Client: Which surface of the target does this minibinder cover?

Consultant: It covers several helices and neighbouring loops of a nitroreductase domain-containing protein from the PS1 clade, with its tail reaching a strand. All structures and binding effects here are computed, not measured.

Client: The target sequence is: MTTVSEAILSRRSIRSFLDKPVPPDLISKIITQAARAPSGGNLQPWYVDIVTEDSHKRLLDLIQTKIASNPTGETKHYDFYPSDLPDKYTNRRRATGAGLYEAMGIAYDDKEARWDAMKLNWAFFGAPVGLFFSIDKFMGKNQWCHLGMLMQNISLLAIENGLATCMQEAWAVYSDTMHEFLNLPEERIFYCGMALGYEDKNAPVNKFITKRENITEFVSFID

The 91-residue starting binder is: GKGINIENVLDDDDDDDEDIFVLKVVLDVIDDIFDGDKEKAEKFLKKLQKKIDEADEDDSVYDLVMKVLKEYDPNGKGENFLNLYFYIDTM

Structure prediction before any mutation:
């Protein structure tokens, strides 16, 4: 039995998966339990679309044509980052990107290898299941936070069940395509995806572990 | 100034320079970012060159590119692409 601490401490963004199928009732079980996530007023502001089997194949075929015709993506629906991030945050982002490419064995100046690695996002890194998250546009900061709580519950419950995940903002690069593919109504905003499957534990990229700041950098005990 | 002339970047052999490599990537994808609109791409490059000329030596060309893209790329295609390409946007 996996403890909460073991799940939290072992959870990483896995970027190479086995093609082993995930039972649909296991997916349903995980999401049912994950929906115990809190939300203000119990609004439960989240929507989840599951892509597996035939729809997985259809999406991957579709997205490859979109990438080929429009490699820098579609009009953004939201900003991945705020403007003018202070050095503290840009330094963390830069270090993480550098560490990930190093773990993949990709040289800094290898444009084609970087592009090929980036495109793995749109294949779910080989995972057989994709989850997609959306929220109504009229929801505010609090409801977006509650959506994140659901997503993290899914990632922890996946670990408890011997699965792995990778949360993926990269799908939002093709947000118009995702709205159409998922048949989202106009009042909805597509947020992001999550690869779900069994980890390829032999893949070097999966050994990459992101750093965390010391607790003194973000915690204060108030007298 | 940073002492970089965008017109000369593709002829520059120093791919190890982060600022030069960023500009090479931008130039490779600029037509796609602006959907083939060469006039918008030219305006973007002129503004970017001006920002590079005004910048301190410590200023990141990547950050300058992002600032100018906010103004000249209202669709945000370049911003999302570059964030994923260089700095990994996957959580």
């Amino acid at each position: 039995m996996t403890t909460v601490s073991e799940a939290i401490l072992s959870r990483r963004s896995i970027r190479s998966f086995l093609d082993k199928p995930v039972p649909p009732d296991l997916i349903s079980k995980i999401i049912t339990q994950a929906a115990r996530a809190p939300s203000g007023g119990n609004l439960q502001p989240w929507y989840v679309d599951i892509v597996t089997e035939d729809s997985h194949k259809r999406l991957l075929d579709l997205i490859q044509t979109k990438i080929a015709s429009n490699p820098t993506g579609e009009t953004k629906h939201y900003d991945f980052y705020p403007s003018d991030l202070p050095d503290k945050y840009t330094n963390r982002r830069r270090a993480t990107g550098a560490g990930l490419y190093e773990a993949m064995g990709i040289a800094y100046d290898d444009k084609e290898a970087r592009w090929d690695a980036m495109k793995l996002n749109w294949a779910f890194f080989g995972a057989p299941v994709g989850l997609f998250f959306s929220i109504d546009k009229f929801m505010g900061k609090n409801q977006w936070c509650h959506l994140g709580m659901l997503m993290q519950n899914i990632s922890l419950l996946a670990i408890e069940n011997g699965l792995a995940t990778c949360m993926q903002e990269a799908w939002a690069v093709y947000s118009d395509t995702m709205h159409e593919f998922l048949n989202l109504p106009e009042e909805r905003i597509f947020y992001c995806g999550m690869a779900l499957g069994y980890e390829d534990k032999n893949a070097p990229v999966n050994k990459f572990i992101t750093k965390r700041e010391n607790i003194t950098e973000f915690v204060s005990f108030i007298d | 100034g940073k002492g970089i002339n965008i017109e000369n970047v593709l002829d520059d052999d120093d791919d190890d320079d982060e600022d030069i490599f960023v500009l090479k990537v931008v130039l490779d994808v600029i037509d796609d970012i602006f959907d083939g609109d060469k006039e918008k791409a030219e305006k973007f490059l002129k503004k970017l060159q001006k920002k590079i000329d005004e910048a301190d030596e410590d200023d990141s060309v990547y950050d300058l590119v992002m600032k100018v893209l906010k103004e000249y790329d209202p669709n945000g295609k370049g911003e999302n692409f570059l964030n994923l390409y260089f700095y990994i946007d996957t959580m």

Does the binder's Y85E mutant hold the target more tightly?

Consultant: Seemingly not; its predicted grip loosens sharply. Binder Tyr85, in helix 4, lies against target Arg114, Trp115 and Met118 and hydrogen-bonds to the Lys111 backbone. Glutamate gains a salt bridge to Arg114 but loses the Trp115 and Lys111 contacts, suggesting that a charge pair cannot replace the ring and its hydroxyl.

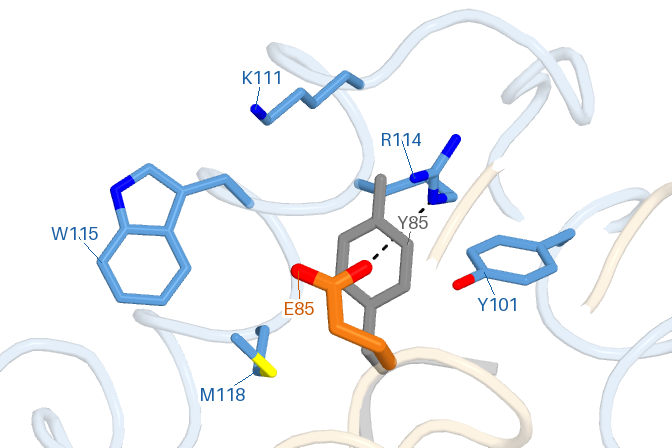
Y85E is shown with the old side chain gray, the new one orange, and target Tyr101, Lys111, Arg114, Trp115 and Met118 blue. These views use one predicted model apiece and draw its polar contacts as dashes; the text follows the consensus of the predictions, so the two can differ.

Client: Where does L84F land relative to the working design?

Consultant: On par in the predictions, so the starting sequence stays. Phenylalanine keeps most of leucine's contacts, including target Phe80, Met118 and Val173, and trades Trp122 for Glu169. This largely nonpolar patch apparently accepts either shape.

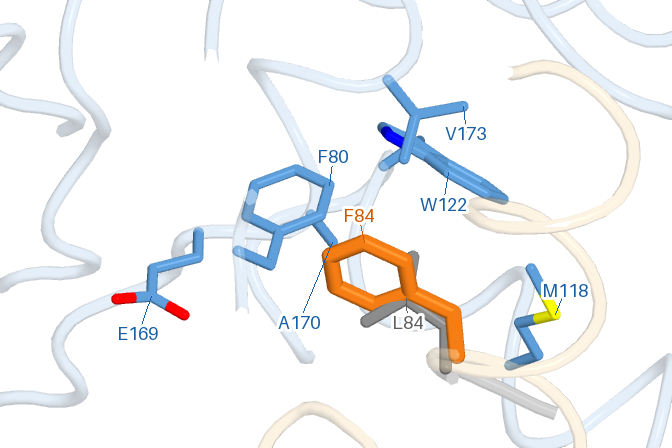
L84F is shown among target Phe80, Met118, Trp122, Glu169, Ala170 and Val173.

Client: Is E18P+N75T affinity-enhancing, affinity-reducing or neutral?

Consultant: Affinity-enhancing, as modelled, and it becomes the working design. In binder helix 1, Pro18 gives up a salt bridge to target Arg94. The binder's new loop threonine, like the asparagine before it, touches target Thr75 and pairs backbones with Lys76. These contacts don't explain the gain.

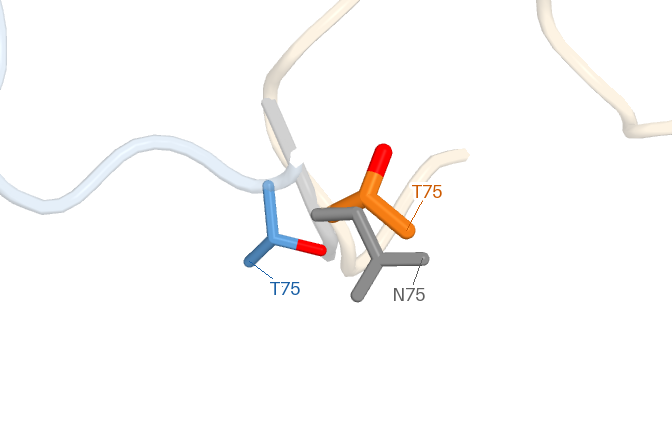
The binder's N75T is shown beside the target's Thr75.

Client: How does predicted affinity change with D28K+Y85V?

Consultant: It falls steeply. Binder Asp28 forms a salt bridge with target Lys111, whereas lysine finds no lasting partner. Binder Val85 still touches target Met118 but loses Trp115 and the hydrogen bond to Lys111. That echoes Y85E, though either mutation could contribute.

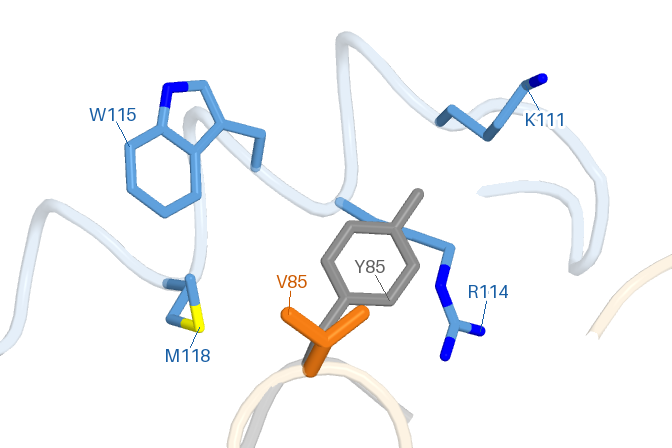
Y85V is shown with target Lys111, Arg114, Trp115 and Met118.

Client: Does D15E+Y87R hold on more tightly?

Consultant: Seemingly not; the computed grip weakens. Binder Glu15 remains near the like-charged target Asp109. Binder Tyr87 rests against target Arg93 and Arg94, while arginine keeps only Arg93. Another positive charge may suit that patch poorly, but the mutations aren't tested separately.

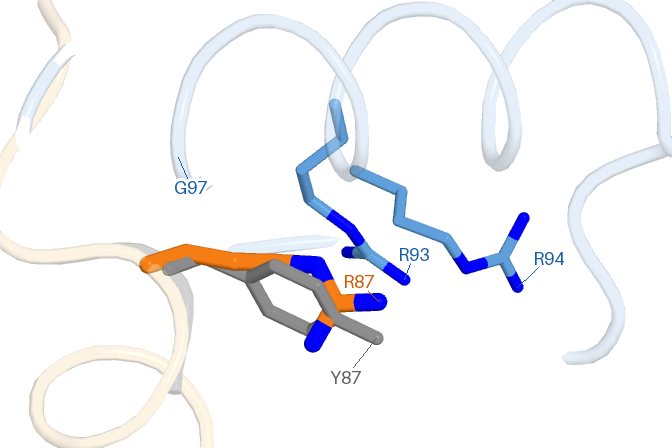
Y87R is shown near target Arg93, Arg94 and Gly97.

Client: Where does F81Y+F86D land?

Consultant: Below the working design in predicted affinity. At binder position 81, tyrosine keeps target Thr72 and Trp115 but exchanges Met118 for Pro71. Binder Phe86 only grazes the target, and aspartate adds a salt bridge to its Arg114, evidently not enough to make the pair pay off.

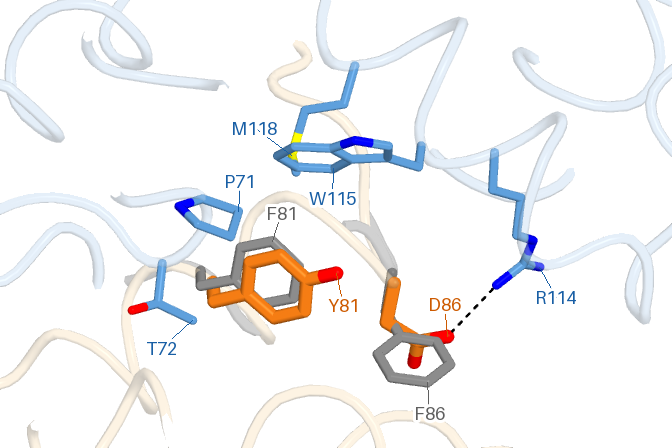
F81Y+F86D is shown with target Pro71, Thr72, Arg114, Trp115 and Met118.

Client: How would you classify F81W+T90N?

Consultant: As affinity-enhancing in the predictions, and both mutations carry forward. Binder Trp81 retains phenylalanine's packing against target Thr72, Trp115 and Met118, while its ring NH donates a hydrogen bond to the Pro71 backbone. In the binder's tail, Asn90 replaces contact with target Thr96 by hydrogen bonds to Arg15 and Asn121. Either set of new bonds could help.

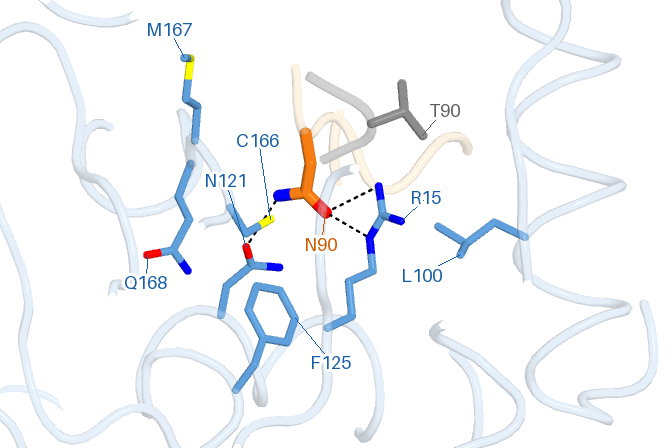
T90N is shown with target residues including Arg15, Asn121 and Cys166.

Client: What happens to predicted affinity with W81Y+N90E?

Consultant: It drops sharply. Binder Tyr81 keeps the packing but loses the hydrogen bond to target Pro71. Binder Glu90 forms a salt bridge with target Arg15 but loses Asn121, and binder Met91 no longer pairs backbones with target Met167. Well-placed hydrogen bonds may matter more here than charge.

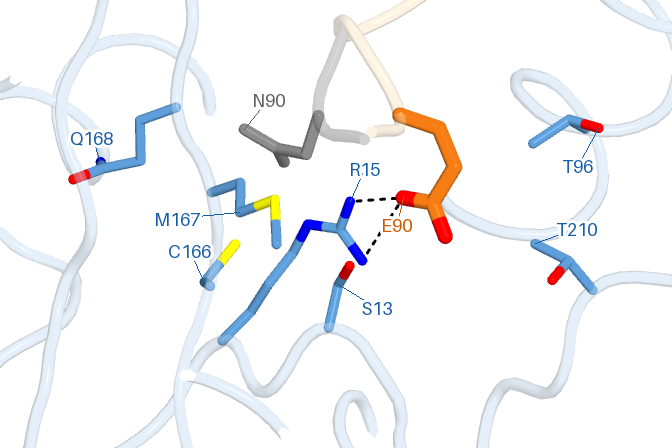
N90E is shown with target residues including Arg15, Thr96 and Met167.

Client: Does F21S+F86A tighten the hold?

Consultant: Seemingly not; the modelled hold is far weaker. Binder Phe21 spreads across target Tyr108, Asp109, Lys111 and Arg114, a surface serine scarcely reaches. Binder position 86 makes only glancing contact either way. Lost packing at 21 is a plausible cause, although removing Phe86 could also matter.

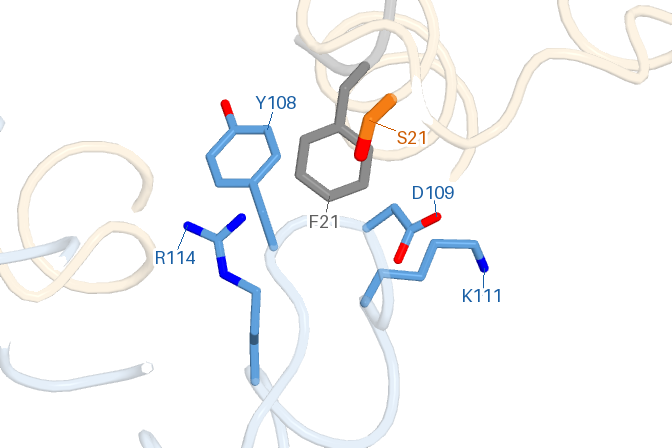
F21S is shown facing target Tyr108, Asp109, Lys111 and Arg114.

Client: Where does P18E stand against the working design?

Consultant: Level with it, as predicted, so proline stays. Restoring glutamate restores the salt bridge to target Arg94 without apparent benefit. That hints that N75T drives the earlier gain, though the surrounding design now differs.

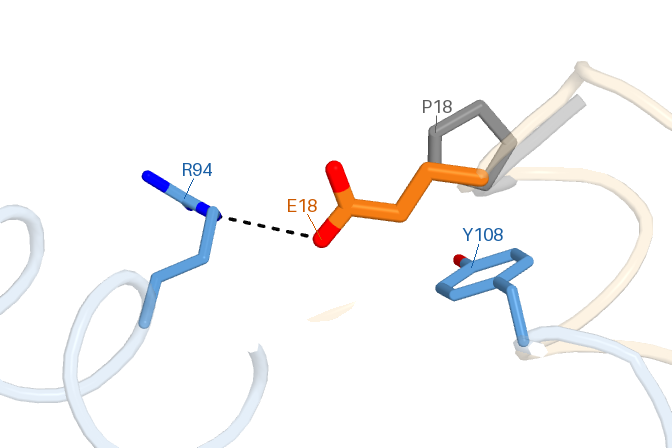
P18E is shown with target Arg94 and Tyr108.

Client: Which class does I88G fall into?

Consultant: It is predicted to enhance affinity and joins the working design. Binder Ile88 leans on target Leu100 and Tyr101, which glycine hardly meets. However, the backbones of binder Phe86 and Asp89 gain hydrogen bonds to target Arg114 and Arg15, respectively. Glycine's flexibility may let the tail settle better.

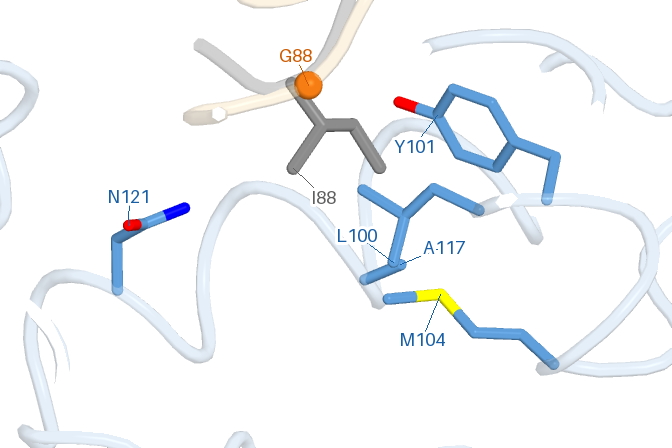
I88G is shown with target residues including Leu100 and Tyr101.

Client: How does predicted affinity respond to K77E?

Consultant: It falls a long way. Binder Lys77 hydrogen-bonds to the backbone of target Gly73 and lies against Glu74. Glutamate bonds to target Thr72 instead. A negative charge near that acidic Glu74 may be the problem.

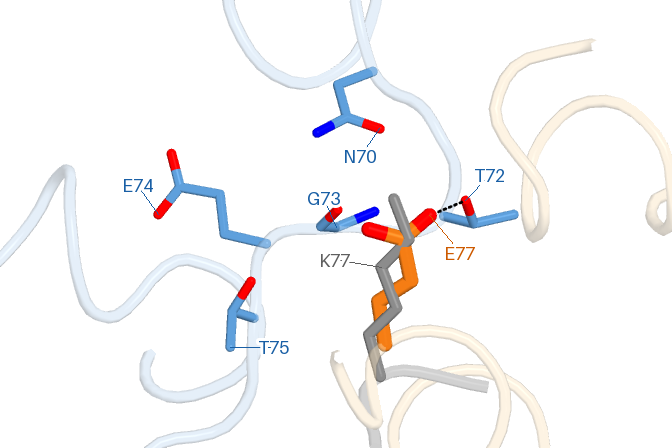
K77E is shown beside target Asn70, Thr72, Gly73, Glu74 and Thr75.

Client: Does G76Q+N80V grip more firmly?

Consultant: Seemingly not; its predicted grip is much looser. Binder Gln76 adds a hydrogen bond to target Asp79, but valine cannot reproduce binder Asn80's bonds to the backbones of target Tyr78 and Phe80. Losing those bonds, or the loop glycine's freedom, could be responsible.

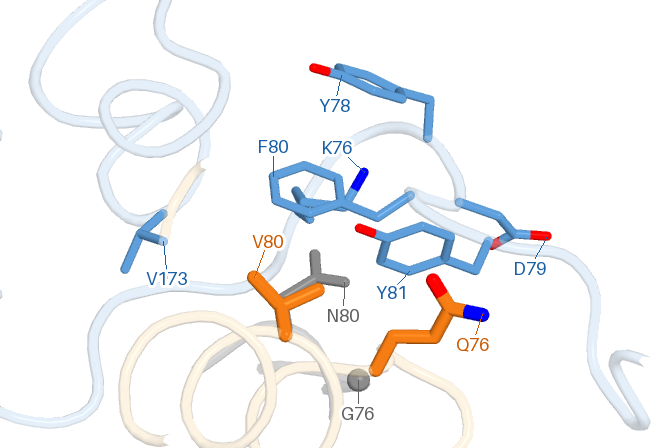
G76Q+N80V is shown with target residues including Lys76, Tyr78, Asp79 and Phe80.

Client: Where does P18R+V22H land?

Consultant: About level in predicted affinity, and neither mutation is kept. Binder position 18 shifts from target Tyr108 to Arg94 despite the like charge, while position 22 goes from marginal contact to nothing steady. Both seem tolerant.

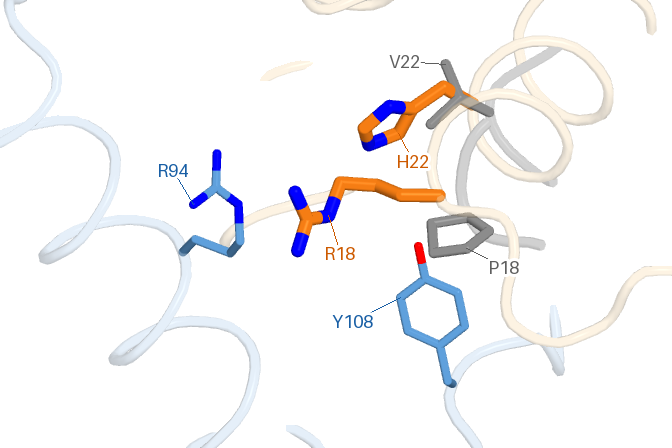
P18R+V22H is shown near target Arg94 and Tyr108.

Client: Is D89N enhancing, reducing or neutral?

Consultant: Neutral, as computed, so aspartate stays. Asparagine removes a like-charge pairing with target Glu169 and bonds to Tyr81, but gives up hydrogen bonds to target Arg15 and the Glu169 and Ala170 backbones. The effects may cancel.

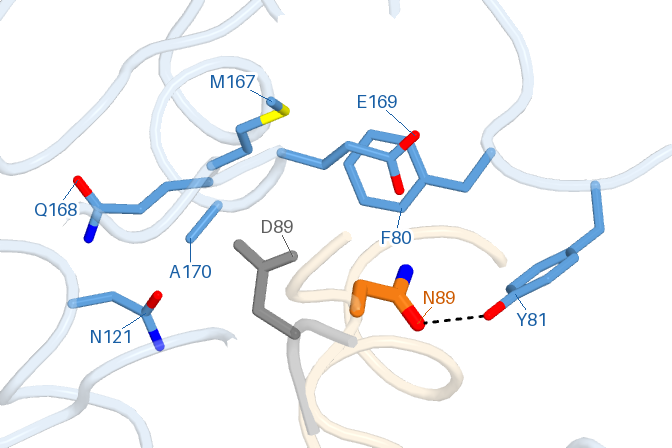
D89N is shown with target residues including Tyr81, Gln168, Glu169 and Ala170.

Client: Which design is best overall?

Consultant: The one carrying E18P+N75T+F81W+I88G+T90N, predicted to bind far better than the start, with a confidently modelled interface: GKGINIENVLDDDDDDDPDIFVLKVVLDVIDDIFDGDKEKAEKFLKKLQKKIDEADEDDSVYDLVMKVLKEYDPTGKGENWLNLYFYGDNM

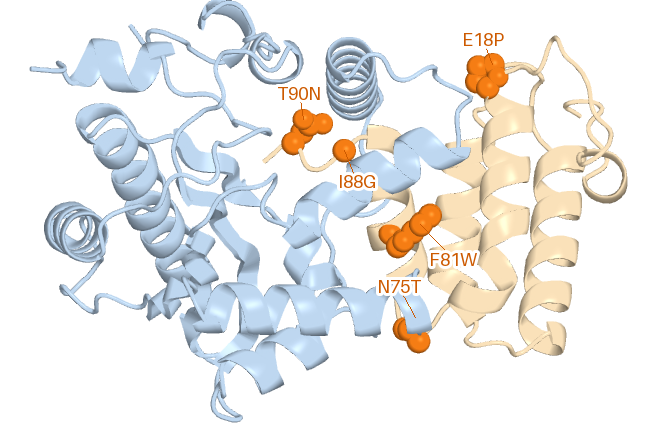
The final complex is shown with the target pale blue, the binder pale orange, and side chains that differ from the start as orange spheres.

Client: What does this target want from a binder?

Consultant: The predictions favor aromatic binder residues around the target helix bearing Lys111, Trp115 and Met118. Tyr85 has the most direct support, while Phe21 and Trp81 rest on paired mutations. Binder position 84 takes leucine or phenylalanine.

Along the target's loops, they favor binder Lys77 and, less certainly, Thr75, Asn80 and Asn90, all making hydrogen bonds, with flexible Gly88 in the tail. Binder Asp28 and Tyr87 look worth keeping, while positions 18, 22 and 89 allow some variation.

They disfavor glutamate at binder position 77 or 85, and trading ring packing or bonds to the target's backbone for a new salt bridge.